Designing a minibinder against a YigZ family protein from Mycoplasmatota

Target sequence: MQKSCCFDKQEYLFEVKESKFFVYSFYVENEEQIALYLSLIKQKENKAKHIVYAYRLLNNQTKFFESTEPKSSSGKKIRDVIFTHNLFNILIIIARYKSNAQLGLNLLTRSYYNAASLVVTNKNICDLKLENIYILEFDLINLNKYLETLKYHKENIYNKEILEKTAKLVVSLNNSYDYFKNKAKVIFYKSNILRLKIDK

Starting binder: MEKSIDEKLIQLGQAYIILQNNRDYGFLNKEQKKEMVETAKEGLKEIAKLKDEELDEEQKKFLKKMEKAFKKIVKELGQ

Every structure and binding effect described here was predicted by computation, not measured.

Trial 1. Binder Asp6 to Ser and Tyr25 to Trp replaced residues that lay against target Lys44 and Asn192, respectively. The pair was predicted to weaken recognition, so the starting design remained the parent, the best design so far. Ser6 still met Lys44, but Trp25 only grazed target Tyr189, and binder Ile18 left target Asp8. The larger ring may have fitted poorly.

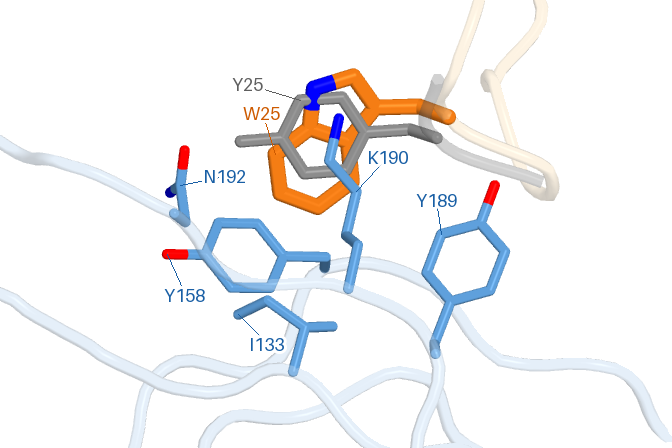
Binder Tyr25 to Trp near target Tyr189 and Asn192, with the old side chain gray, the new one orange and target residues blue. Dashes in these pictures mark polar contacts in a single prediction; some don't hold up in repeat predictions, and the text doesn't count them.

Trial 2. Tyr25 to Trp was next paired with Gln20 to His, whose original amide hydrogen-bonded to target Glu32 and Gln33. Built from the parent, this variant was the weaker binder in the prediction. Trp25 now reached target Ile133, Tyr158 and Tyr189, but His20 found no lasting partner, and binder Lys65 lost its salt bridge to Glu32. These polar losses may have outweighed the added packing.

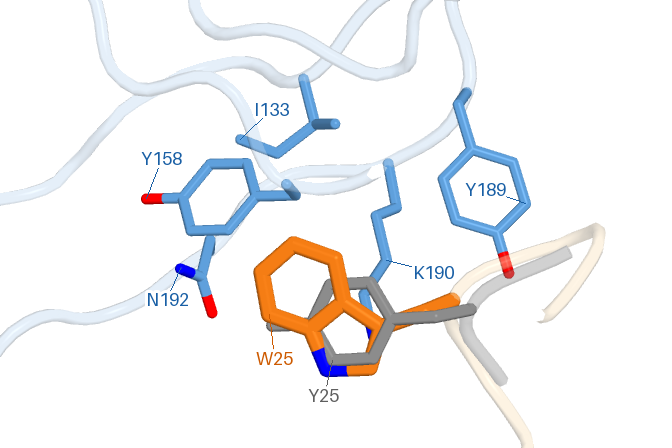
Binder Tyr25 to Trp among target Ile133, Tyr158 and Tyr189.

Trial 3. Asp24 to Leu and Asn29 to Ser altered the binder's loop, where Asp24 rested on target Lys190 and Asn29 had no regular partner. Together they appeared to impair predicted binding severely. The variant could not be placed reliably on the target, leaving no contacts to interpret. Removing a negative charge beside a lysine was one possible cause.

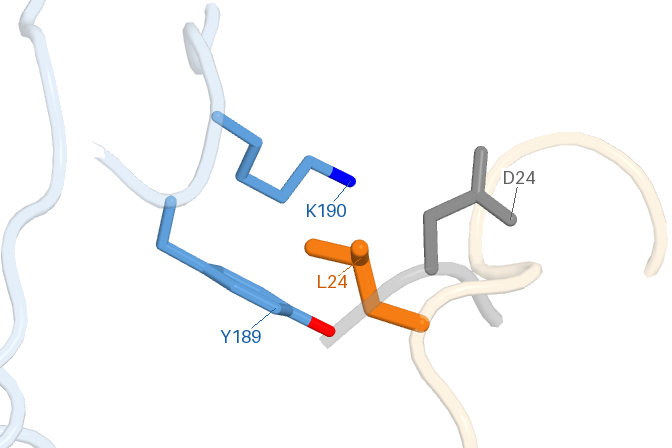
Binder Asp24 to Leu, overlaid on the parent's pose, near target Tyr189 and Lys190.

Trial 4. Asp24 to Pro again replaced the neighbor of target Lys190, while Gly26 to Glu changed a residue that brushed target Tyr189. The computed result was an improvement in binding, and this variant became the parent. Pro24 packed against both target residues, and backbone hydrogen bonds formed from binder Pro24 and Phe27 to Tyr189 and from binder Arg23 to Lys190. Glu26 remained peripheral. The charge at 24 was thus dispensable in this setting. Adding proline and removing glycine both restrict a backbone, so either may have steadied the loop.

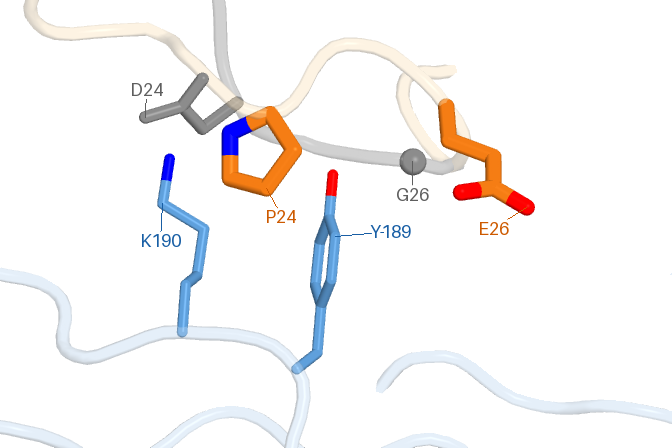
Binder Asp24 to Pro and Gly26 to Glu beside target Tyr189 and Lys190.

Trial 5. Glu7 to Ala and Asn29 to Gln changed binder residues that, in the new parent, skimmed target Lys44 and lay against target Asn159, respectively. With them, the binder was predicted to hold the target much less firmly. No dependable pose emerged. Alanine may have removed a useful attraction to Lys44, or the longer glutamine may have crowded the loop.

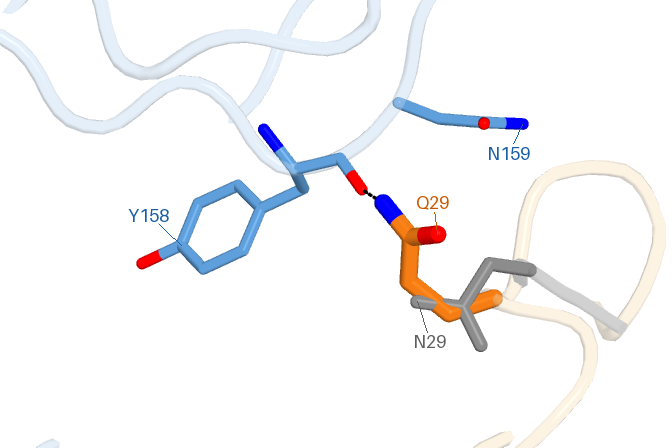
Binder Asn29 to Gln near target Tyr158 and Asn159.

Trial 6. Glu58 to Lys and Lys65 to Arg fell in the binder's third helix, where Glu58 grazed target Gln43 and Lys65 formed a salt bridge with target Glu32. Predicted recognition deteriorated sharply. Both contacts survived, yet the distant binder residues Asn21, Pro24 and Phe27 each lost an interaction. The charge reversal or the bulkier arginine may have shifted the binder, but the local contacts offered no explanation.

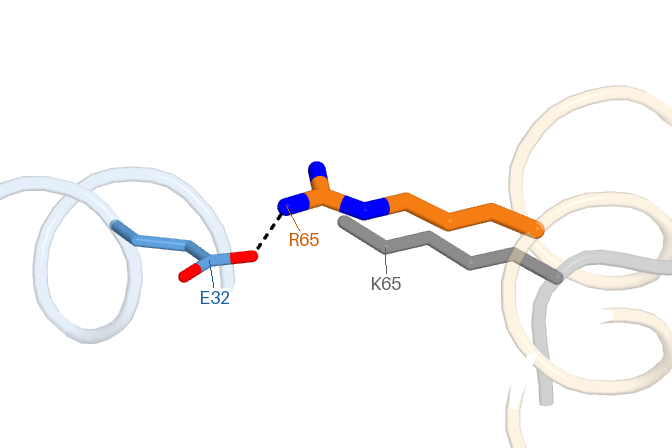
Binder Lys65 to Arg beside target Glu32.

Trial 7. Thr39 to Ile, in the binder's second helix, and Asp56 to Ser, in a loop, replaced residues with no persistent target contact. This variant was computed to be the stronger binder and became the parent. Neither new residue engaged the target, and binder Phe27 even lost its backbone bond to target Tyr189. The contacts did not explain the gain, which might have arisen within the binder's own fold.

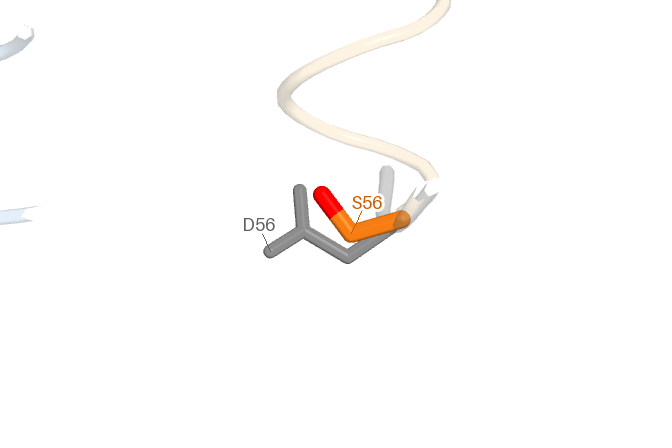
Binder Asp56 to Ser, with no target residue near enough to show.

Trial 8. Lys3 to Leu changed a binder residue clear of the target. Its companion, Phe27 to Glu, removed a ring nestled against target Ile135, Val170 and Tyr189, at a position whose backbone bonded to target Asn159. The substitutions appeared to damage predicted binding greatly, and no convincing pose remained. A carboxylate on this hydrophobic patch would shed water without gaining a charged partner, making Glu27 the likelier cause.

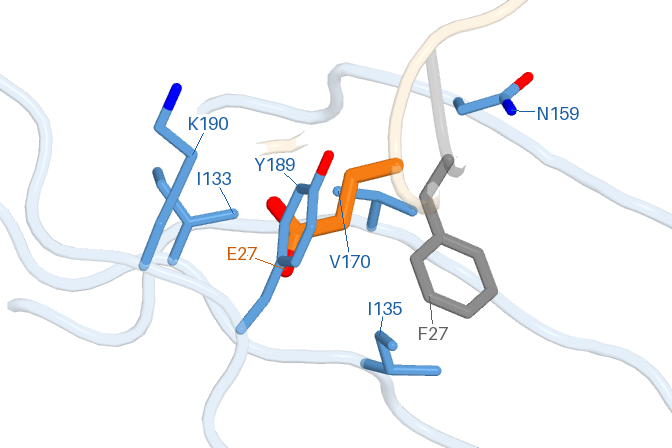
Binder Phe27 to Glu, overlaid on the parent's pose, near target Ile135, Val170 and Tyr189.

Trial 9. Ile17 to Arg and Arg23 to Lys came next. Binder Ile17 had packed against target Gln33, Leu36 and Tyr37, and Arg23 had made a backbone bond to target Lys190. The modelled result was a large loss of binding. Arg17 formed a salt bridge with target Asp8, but abandoned Leu36 and Tyr37 and approached the like-charged target Arg195. Lys23 lost the backbone bond, and binder Glu7 its salt bridge to target Lys44. The new ion pair probably could not repay the lost packing and added repulsion.

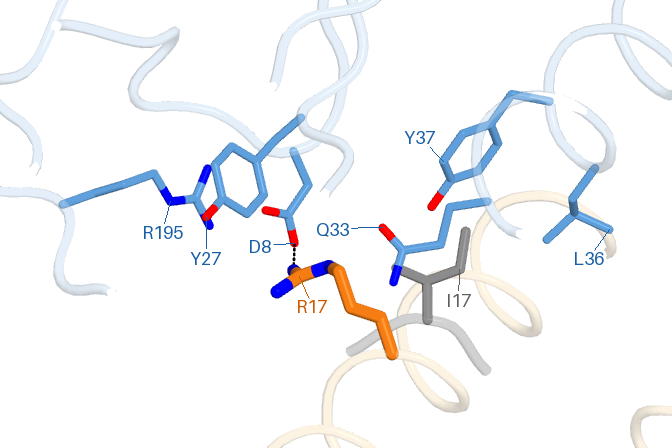
Binder Ile17 to Arg among target Asp8, Tyr27, Gln33 and Arg195.

Trial 10. Ile17 to Val shortened the same side chain, alongside Asn29 to Ser, where the asparagine had only brushed target Tyr158 and Asn159. With these, the binder was expected to hold the target more firmly, and the variant became the parent. Val17 kept Gln33 and Tyr37, while Ser29 settled against Asn159. Binder Phe27 regained its bond to target Tyr189, and the backbone bond to target Lys190 passed from binder Arg23 to Asn22. Smaller side chains may have allowed closer seating. Ser29's presence here also cast suspicion on Leu24 in trial 3.

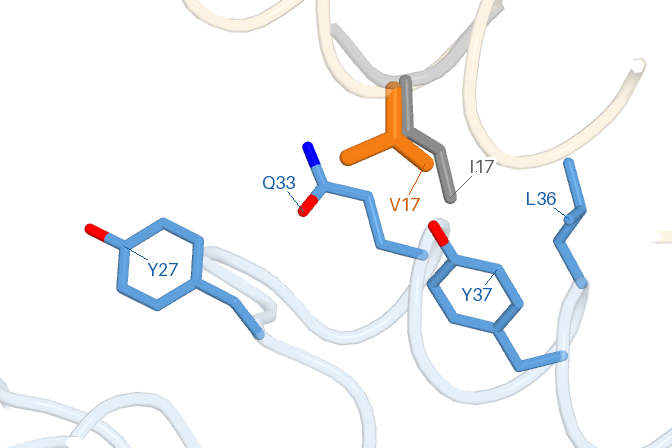
Binder Ile17 to Val beside target Gln33, Leu36 and Tyr37.

Trial 11. Glu58 to Gln and Phe62 to Val returned to the third helix. Binder Glu58 had hydrogen-bonded to target Ser39 and touched Gln43, while Phe62 had covered target Leu36 and Leu40. Predicted recognition continued essentially unaltered, and the parent was kept. Both new residues made only glancing contact, and binder Glu7 lost its salt bridge. Binder Ser56 and Gln59 engaged Gln43, however, perhaps compensating.

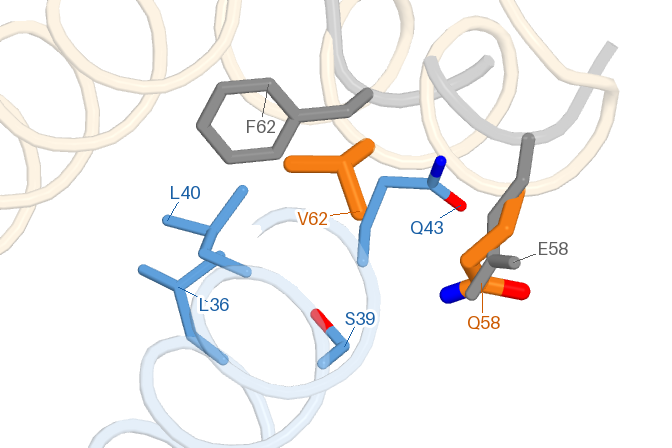
Binder Phe62 to Val and Glu58 to Gln facing target Leu36, Ser39, Leu40 and Gln43.

Trial 12. Phe62 to Asn replaced that ring again, together with Asn21 to Lys, whose original side chain touched target Glu29 and hydrogen-bonded to target Gln33. This variant was predicted to be the weaker binder. Lys21 gained a salt bridge to Glu29 and a bond to the backbone of target Ile193, and Asn62 bonded to target Ser39. However, binder positions 20 and 21 both lost their bonds to Gln33, and Gln20 also released target Glu32. That disruption, or a polar residue beside the target's leucines, plausibly outweighed the gains.

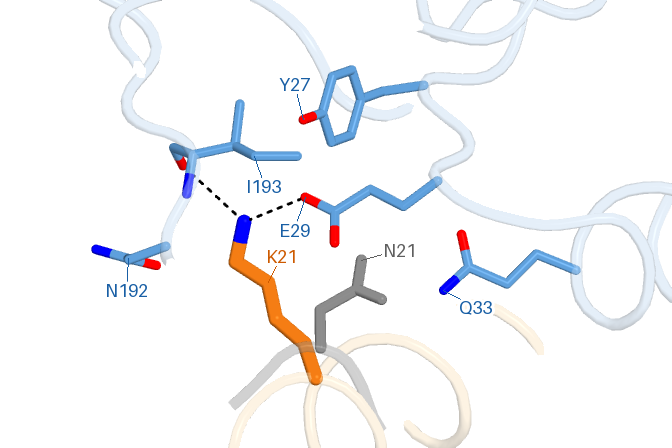
Binder Asn21 to Lys near target Glu29, Gln33 and Ile193.

Trial 13. Glu7 to Asp shortened the binder's salt-bridge partner for target Lys44, and Glu26 to Ile replaced a residue grazing target Tyr189. The pair appeared to impair predicted binding. Asp7 kept the bridge but lay near target Glu11, another negative charge. Ile26 packed against Tyr189, while binder Asn22 and Phe27 lost their backbone bonds to target Lys190 and Tyr189. Either repulsion or a displaced loop could have been responsible.

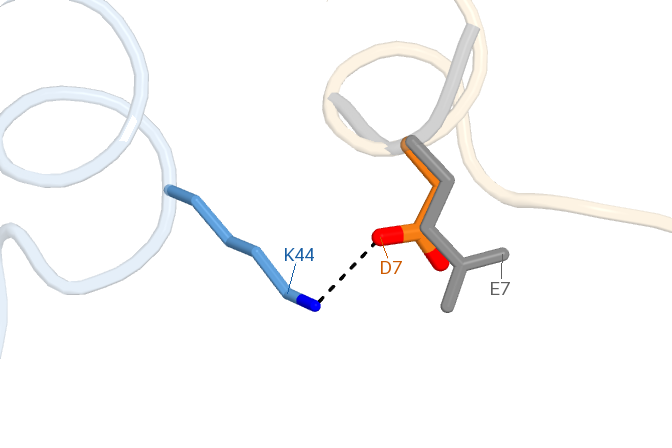
Binder Glu7 to Asp beside target Lys44.

Trial 14. Tyr25 to Ser and Glu58 to Ser trimmed binder residues that, respectively, skimmed target Tyr189 and engaged target Ser39 and Gln43. The computed result was a loss of binding. Ser58 bonded to Gln43 instead of Ser39, the same two loop bonds disappeared, and binder Ile10 left target Phe26. Tyr25 may have supported the loop despite its slight target contact.

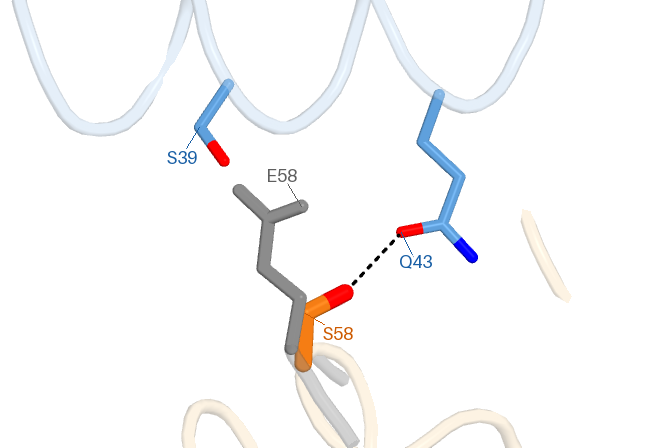
Binder Glu58 to Ser near target Ser39 and Gln43.

Trial 15. Pro24 to Glu and Leu28 to Ser altered the binder's loop, where Pro24 lay against target Tyr189 and Lys190 and Leu28's backbone bonded to target Asn159. With these, the modelled binder held the target less firmly. Glu24 kept a backbone bond to Tyr189 but lost the packing, Ser28 lost the Asn159 bond, and binder Asn22 released Lys190. The loop had probably loosened.

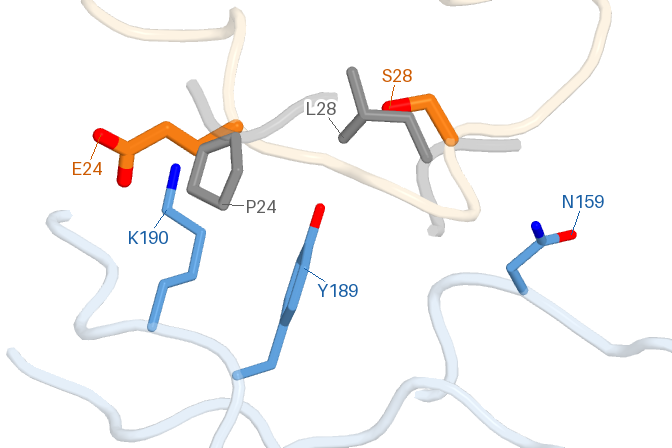
Binder Pro24 to Glu and Leu28 to Ser near target Asn159, Tyr189 and Lys190.

The best design came from trial 10 and carried Ile17 to Val, Asp24 to Pro, Gly26 to Glu, Asn29 to Ser, Thr39 to Ile and Asp56 to Ser. It was predicted to bind far better than the start, with a confidently modelled interface.

Final binder: MEKSIDEKLIQLGQAYVILQNNRPYEFLSKEQKKEMVEIAKEGLKEIAKLKDEELSEEQKKFLKKMEKAFKKIVKELGQ

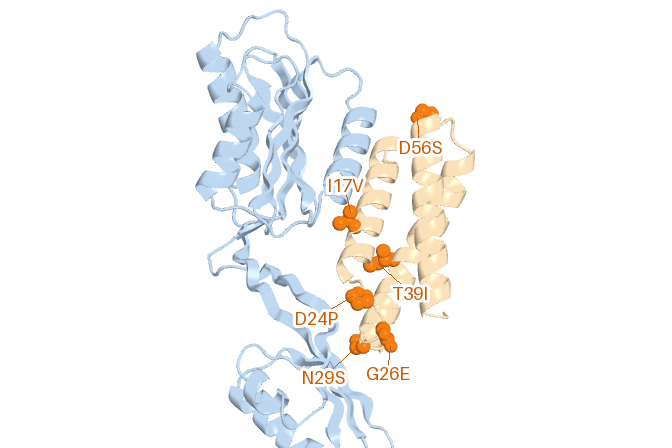
The final complex, with the target pale blue, the binder pale orange and side chains that differ from the start as orange spheres.

Because substitutions came in pairs, preferences at single positions remained inferences. In the binder's first helix, the predictions favored Glu7 beside target Lys44, hydrophobic Ile10 against target Phe26 and Leu40, a compact nonpolar residue at 17 against target Tyr37, and amides at 20 and 21 bonding to target Gln33. In the loop, they favored Pro24, Tyr25, Leu28 and a small residue at 29, with backbone bonds to target Asn159, Tyr189 and Lys190, and Phe27 on the hydrophobic patch around target Ile135. The third helix seemed more tolerant, accepting Gln58 with Val62, although the best design kept Glu58 at target Ser39, Phe62 over the target's leucines and Lys65 at target Glu32. The predictions argued against charges at binder positions 17 and 27, probably against lysine at 58, and against gaining new side-chain contacts at the expense of the loop's backbone bonds or the network around target Gln33.